Editing a nanobody against a Chlamydiota phasin domain-containing protein

The site on this Chlamydiota phasin domain-containing protein poses a problem of mixed chemistry. Its helices present nonpolar side chains among glutamates, lysines and glutamines, next to a proline-rich loop, so a binder has to cover greasy surface while accommodating polar groups that would otherwise face water. The binder here is a 113-residue nanobody (VHH).

Target sequence: MEPVNPNQPPSYNQEFNQSVELFAKSFQGYQEAGFDAQKRQYEKVMNESLTIMKQAAGAMVNSHLQNLRNQLSDDLGKYMQHPDASTKAKIQEDINQLRNSSH

Starting nanobody: DVQLVESGGGLVQPGGSLRLSCAASESILGILRLAWYRQGPGEQRELVAVIYAPILIRYADSVKGRFTISRDNAKNMVYLLMSNLRPEDTAVYYCNRTIAGPWGQGTQVTVSS

Predicted structure:
Amino acid sequence: MEPVNPNQPPSYNQEFNQSVELFAKSFQGYQEAGFDAQKRQYEKVMNESLTIMKQAAGAMVNSHLQNLRNQLSDDLGKYMQHPDASTKAKIQEDINQLRNSSH
Amino acid sequence: DVQLVESGGGLVQPGGSLRLSCAASESILGILRLAWYRQGPGEQRELVAVIYAPILIRYADSVKGRFTISRDNAKNMVYLLMSNLRPEDTAVYYCNRTIAGPWGQGTQVTVSS
Repeated sequence: MEPVNPNQPPSYNQEFNQSVELFAKSFQGYQEAGFDAQKRQYEKVMNESLTIMKQAAGAMVNSHLQNLRNQLSDDLGKYMQHPDASTKAKIQEDINQLRNSSH
Repeated sequence: DVQLVESGGGLVQPGGSLRLSCAASESILGILRLAWYRQGPGEQRELVAVIYAPILIRYADSVKGRFTISRDNAKNMVYLLMSNLRPEDTAVYYCNRTIAGPWGQGTQVTVSS
């Protein structure tokens, strides 16, 4: 058996797509959580998902995905300051744009 | 920085089982994401399983129902329990925290009759 080349790049597109979905699931969990400790855990997953999106989009040299990810990050910040229907809707729109662009 | 070292690979027959281990050099209590990847010869590295403690576990479609990721915070270990192994599962398996992190040596799993 020939040795596997450990320097083969990972599938950054797969990582990006999964991170979008983990963000989306964690945002849903954050809104549904009954306790502050649960909310904090979902917030950590959302933030880690944003970090992975940034790293993957950077490695793919994909400025469009980076811009969409940055928009989501900014809108999350606004939602955290003022959680209401308008700030929530912007996050949902950002997630949809990421889903449409990440395939 | 936390060092992650994979072990537990080996040669198994189709239908067999194997448990991979990933040992951390220090506490993993503060590490949110831990994942297993694999890479077959000439192939890209692919995500196999990810655990976001305590709330989310996800698997690649090709391994759902056969593989189980878990973590033991007290022992600073991450595990991948592989059941009903197939020749297509032959690969070097890697444990990592993030996509951008450095990769270890991995552990070879070979499924062959």

Nothing here is measured: the structures are predicted, and each effect on binding is a computed judgment of the modelled interface. Residues are numbered sequentially along each chain, not by an antibody scheme. Each candidate is built on and compared with the parent, the best design so far, and every edit is to the binder.

Candidate 1. With Y52->R in CDR2, engagement with the target is predicted to fade. In the parent, the tyrosine rests against target L22, V45 and E48, whereas the arginine variant cannot be placed reliably. Arginine could in principle pair with the glutamate, but a charged group probably suits the two nonpolar neighbours poorly. The parent is unchanged.

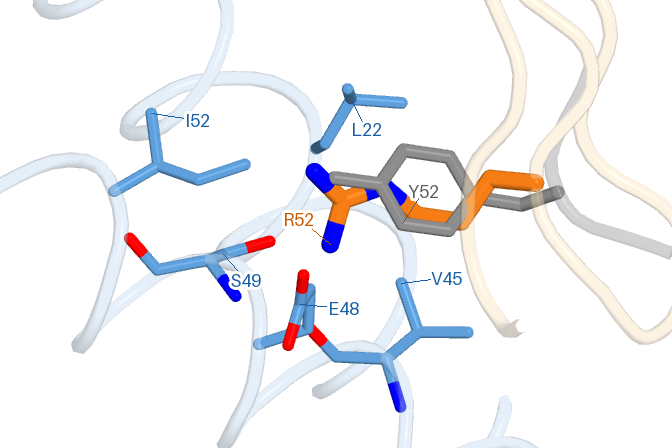
Y52->R is laid onto the parent's pose near target L22, V45 and E48, with the old side chain gray, the new one orange and target residues blue. Throughout, dashed lines are the polar contacts of just the one model drawn; a bond that most other predictions lack is treated as absent in the text.

Candidate 2. L32->V in CDR1 appears beneficial to predicted binding. Leucine touches target K44, V45 and E48, and the shorter valine keeps the first two. Elsewhere, binder I99 trades target P10 for Q55, so the smaller side chain may let the nanobody settle differently against the helix. This becomes the parent.

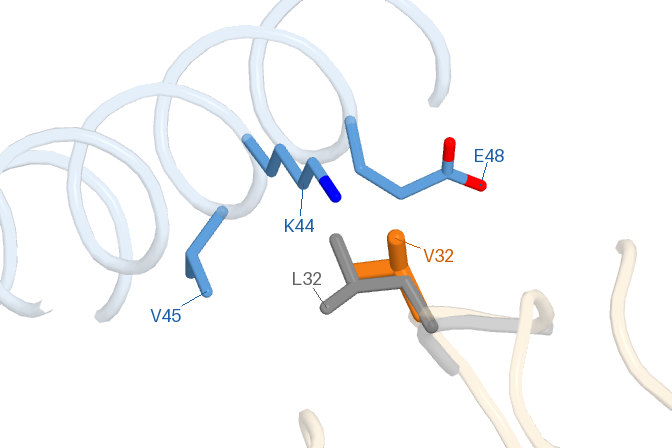
L32->V is shown beside target K44, V45 and E48.

Candidate 3. Bearing V50->L, Y52->F and Y59->K in CDR2, the nanobody is expected to bind less strongly. Of the original residues, only Y52 makes steady contact, with target L22, V45 and E48. The variant has no dependable binding geometry, and this comparison cannot separate the three edits. None is kept.

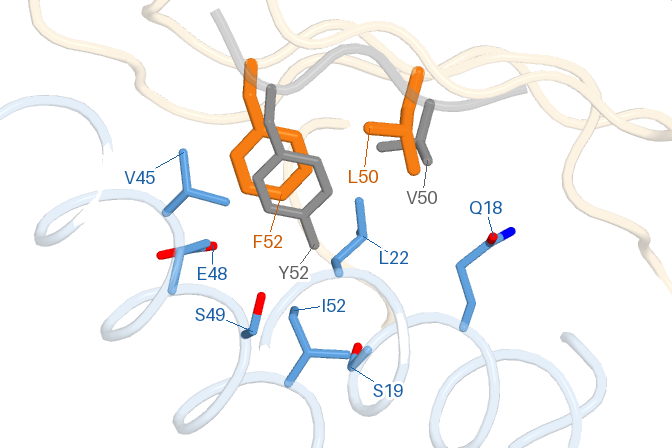
Y52->F and V50->L are shown with target Q18, L22, V45 and E48.

Candidate 4. Once I55->V in CDR2 and R97->S in CDR3 are in the sequence, predicted affinity is lower. The parent's I55 lies against target Q41 and Y42, while its R97 only grazes target E48. Both replacements are smaller and one removes a charge, but the variant's placement is too uncertain to show which matters. Both are dropped.

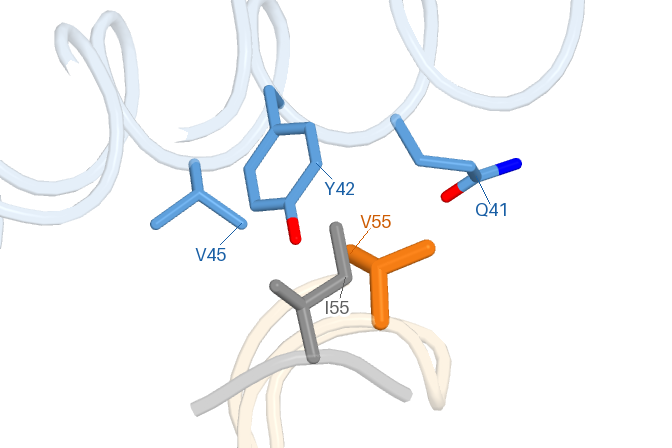
I55->V is shown near target Q41, Y42 and V45.

Candidate 5. The I99->Q variant's modelled engagement with the target fades sharply. This CDR3 isoleucine nestles among target Y12, E15, I52, Q55 and A56, and with glutamine no convincing complex emerges. A polar amide is probably costly to bury where a branched hydrocarbon fits. The parent keeps I99.

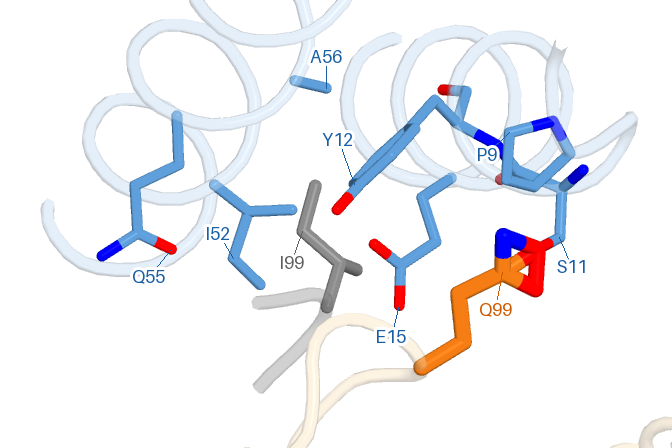
I99->Q is shown among target Y12, E15, I52, Q55 and A56.

Candidate 6. Y52->F alone appears detrimental to predicted binding. Phenylalanine preserves the ring that meets target L22, V45 and E48 in the parent, yet the nanobody's position becomes uncertain. This points to a role for the hydroxyl, though the contacts show no hydrogen bond to explain it. The edit could also account for candidate 3, and it is dropped.

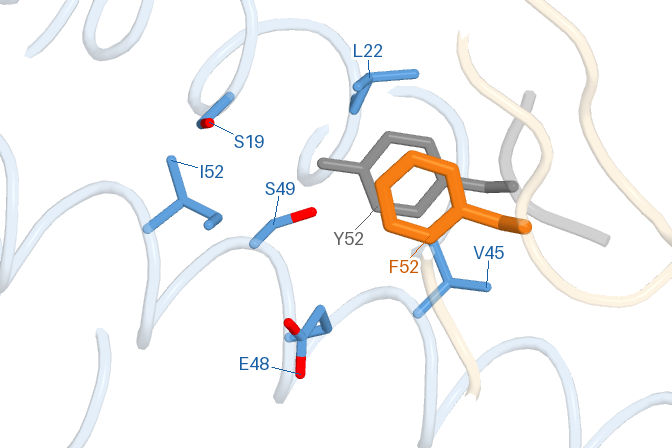
Y52->F is shown with target S19, L22, V45, E48 and S49.

Candidate 7. Bearing R97->V in CDR3, the nanobody is predicted to bind less strongly. The arginine only brushes target E48 and the variant cannot be positioned with confidence, so direct contacts explain little. Since serine here also accompanies a decline, longer-range attraction between a positive charge and the glutamate may contribute. The parent stands.

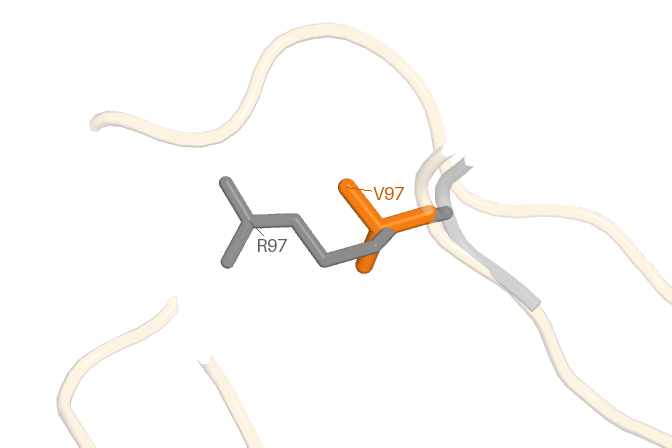
R97->V is shown with no target residue close enough to draw.

Candidate 8. Once R33->Y in CDR1 and P54->T in CDR2 are present, computed affinity is far lower. In the parent, R33 forms a salt bridge with target E15 and leans on target E48 and I52, while binder P54 meets target Q41. The variant yields no reliable complex. Losing the salt bridge is a plausible cause, although the proline edit may share the blame. Neither is kept.

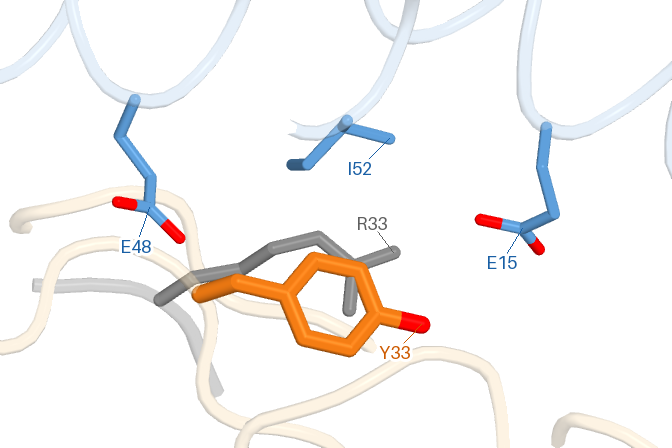
R33->Y is shown near target E15, E48 and I52.

Candidate 9. With A100->L in CDR3, engagement is predicted to intensify. Alanine makes no lasting contact, but leucine reaches target Y12 and Q55, and binder framework residues Y37, Q44 and W103 gain contact with target P10. The larger nonpolar side chain seems to fill unused space and help seat the framework against the loop. This becomes the parent.

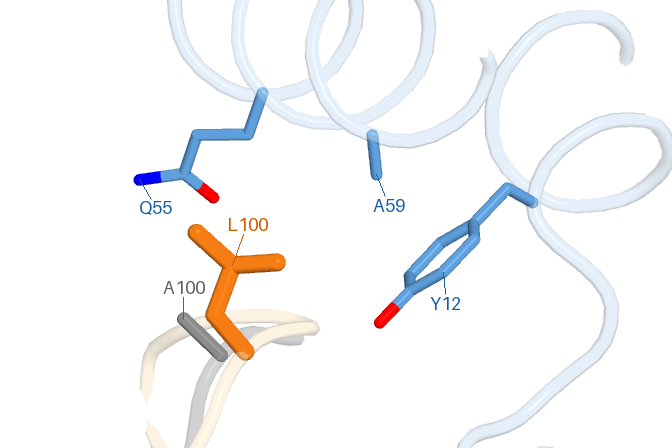
A100->L is shown beside target Y12, Q55 and A59.

Candidate 10. R33->H appears highly detrimental to modelled binding. Histidine is shorter than arginine and mostly uncharged at neutral pH, so it probably cannot sustain the salt bridge to target E15. No trustworthy placement is found, and the parent keeps R33.

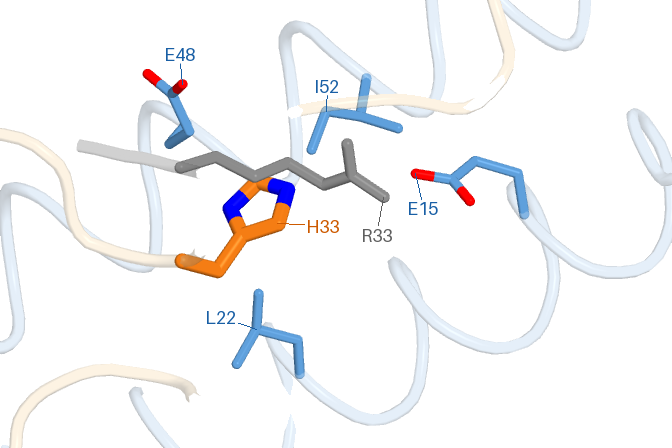
R33->H is shown with target E15, L22, E48 and I52.

Candidate 11. Bearing R33->K, the nanobody is expected to bind far less strongly. Lysine keeps the positive charge, but the complex is again poorly defined. Together with the histidine result, this suggests that arginine's reach and flat guanidinium group are needed to pair with target E15 while lying against target E48 and I52. The edit is dropped.

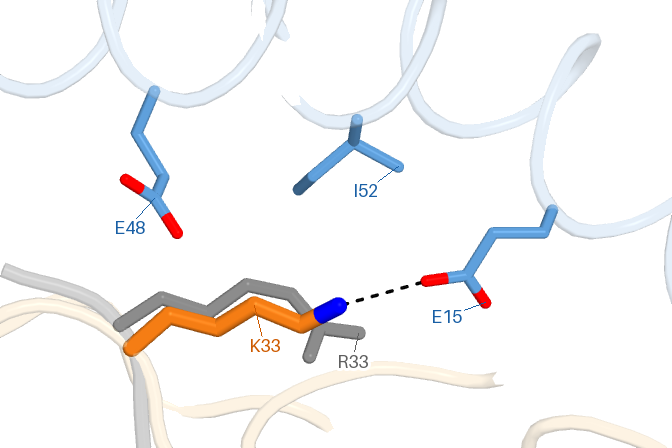
R33->K is shown beside target E15, E48 and I52.

Candidate 12. Once A53->L is in CDR2, predicted affinity is higher. Alanine scarcely reaches target Q41, whereas leucine covers target Q41, K44 and V45. Binder I55 also gains contact with target V45, and binder R58 with target Q18. Leucine probably suits both the valine and the hydrocarbon stems of its polar neighbours. This becomes the parent.

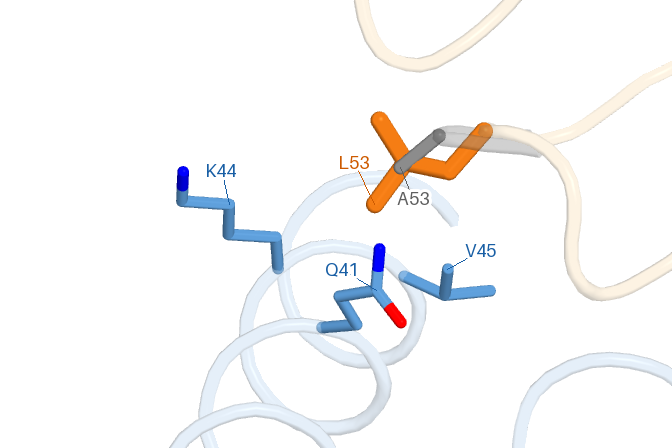
A53->L is shown near target Q41, K44 and V45.

Candidate 13. With R58->N in CDR2, modelled engagement remains about steady. Arginine touches target Q18 and hydrogen-bonds to its backbone. Asparagine loses that bond but contacts target Q18 and L22, and binder L47 picks up target Q18, so gains and losses may cancel. The parent retains R58.

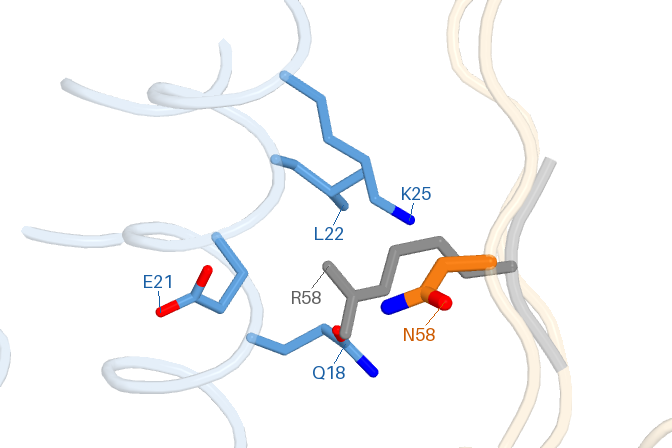
R58->N is shown with target Q18, E21, L22 and K25.

Candidate 14. Together, I99->L and L100->H in CDR3 appear detrimental to predicted binding. Leucine at 99 keeps all of isoleucine's partners, but histidine only skims target Y12 and Q55. Binder Q44 also loses its hydrogen bond to the backbone of target P9, and new contacts elsewhere evidently do not compensate. Looser packing at 100 is a reasonable explanation, though neither edit is isolated. Both are dropped.

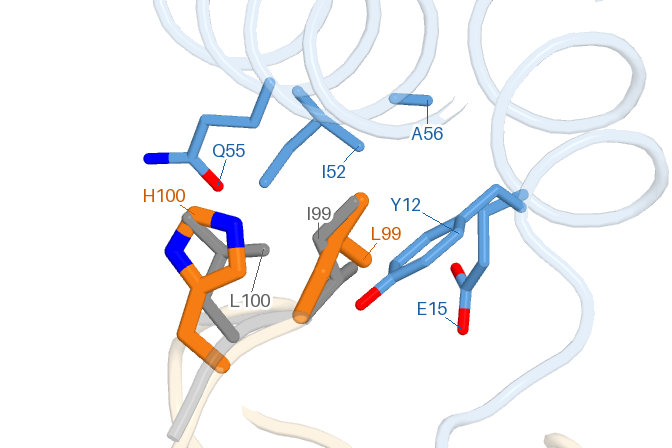
I99->L and L100->H are shown among target Y12, E15, I52, Q55 and A56.

Candidate 15. Bearing L53->K, the nanobody is predicted to bind less strongly. Leucine's fit against target Q41, K44 and V45 gives way to a positive charge near target K44, which probably repels it. Binder I55 also loses target Q41 and V45, and binder R58 its packing against target Q18. The parent keeps L53.

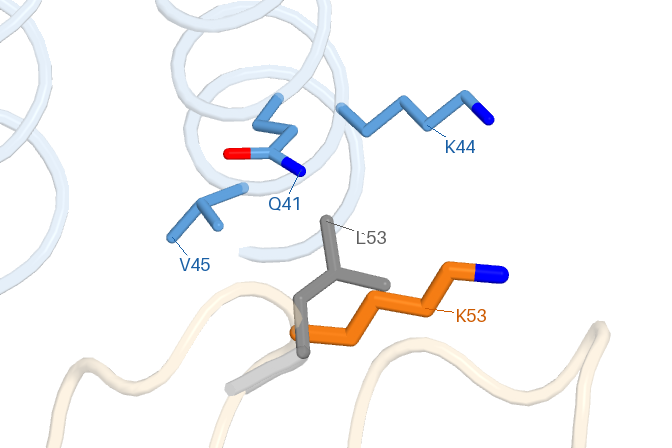
L53->K is shown beside target Q41, K44 and V45.

Candidate 16. Once L100->G is in the sequence, expected affinity is lower. Glycine has no side chain to cover target Y12 and Q55, and binder Q44 loses both its hydrogen bond to the backbone of target P9 and its contact with target P10. Like alanine, glycine seems too small here. The parent keeps L100.

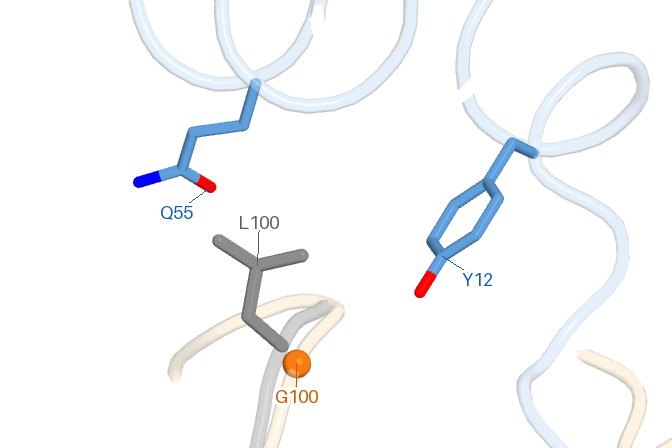
L100->G is shown near target Y12 and Q55.

Candidate 17. With P54->E and I55->L in CDR2 and T98->D in CDR3, engagement is predicted to intensify. Threonine only grazes target Q55, whereas aspartate, a good acceptor, forms a hydrogen bond with it. Binder position 54 gives up a faint contact with target Q41, and leucine at 55 keeps target Q41 and Y42 but loses V45. The hydrogen bond is the visible gain, but credit cannot be assigned to one edit. All three enter the parent.

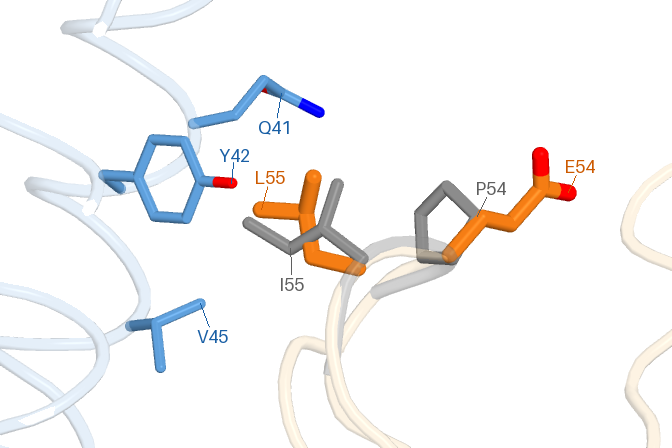
I55->L and P54->E are shown with target Q41, Y42 and V45.

Candidate 18. L56->Y in CDR2 with R97->K in CDR3 appears beneficial to predicted binding. Leucine meets only target K25, while tyrosine spans target L22, K25, S26, Y42 and V45 and hydrogen-bonds to the backbone of that lysine. At binder position 97, the positive charge and marginal contact with target E48 both persist. The tyrosine's broad ring and added bond are the likelier explanation, although it is not tested alone. Both edits are kept.

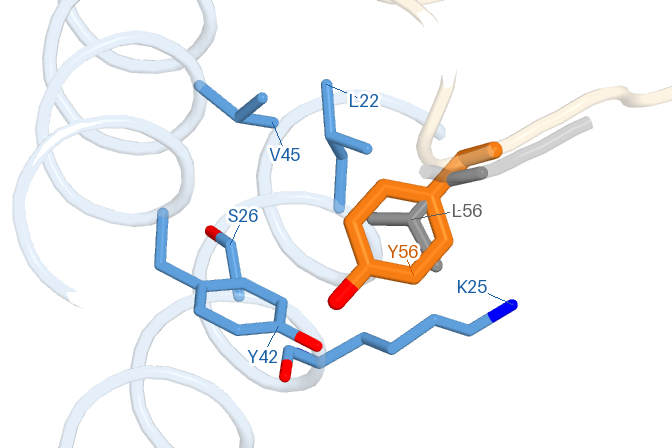
L56->Y is shown among target L22, K25, S26, Y42 and V45.

The best design overall is candidate 18, which carries L32->V, A53->L, P54->E, I55->L, L56->Y, R97->K, T98->D and A100->L. Its predicted binding is far better than the starting nanobody's, and its interface is modelled with confidence.

Final nanobody: DVQLVESGGGLVQPGGSLRLSCAASESILGIVRLAWYRQGPGEQRELVAVIYLELYIRYADSVKGRFTISRDNAKNMVYLLMSNLRPEDTAVYYCNKDILGPWGQGTQVTVSS

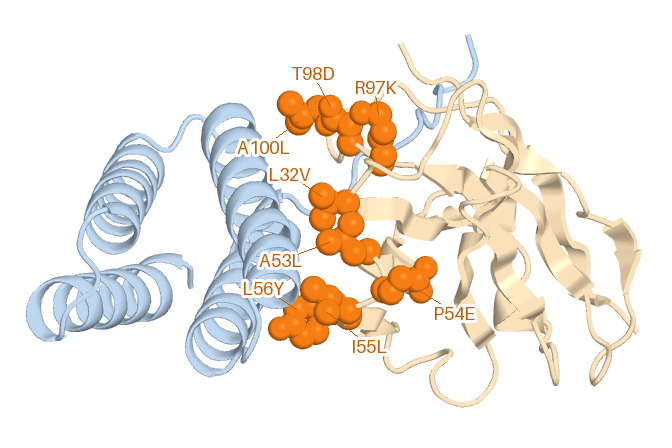
The final complex is shown with the target pale blue, the binder pale orange and side chains that differ from the start as orange spheres.

Against this target, the predictions favor three binder anchors: arginine at 33 to pair with target E15, tyrosine at 52 against target L22 and V45, and a nonpolar side chain such as isoleucine at 99, between target Y12 and A56. Around them, they favor a compact valine at 32 and leucines at 53 and 100, with the framework resting on the loop around target P10. Tyrosine at binder position 56 and a hydrogen-bond acceptor at 98 also look useful, though each is supported only in combination with other edits. Position 58 tolerates either arginine or asparagine.

The predictions argue against even conservative swaps such as lysine at binder position 33 or phenylalanine at 52. They also disfavor a polar amide at 99, a very small residue at 100, a positive charge at 53 beside target K44 and, more tentatively, removing the positive charge at 97.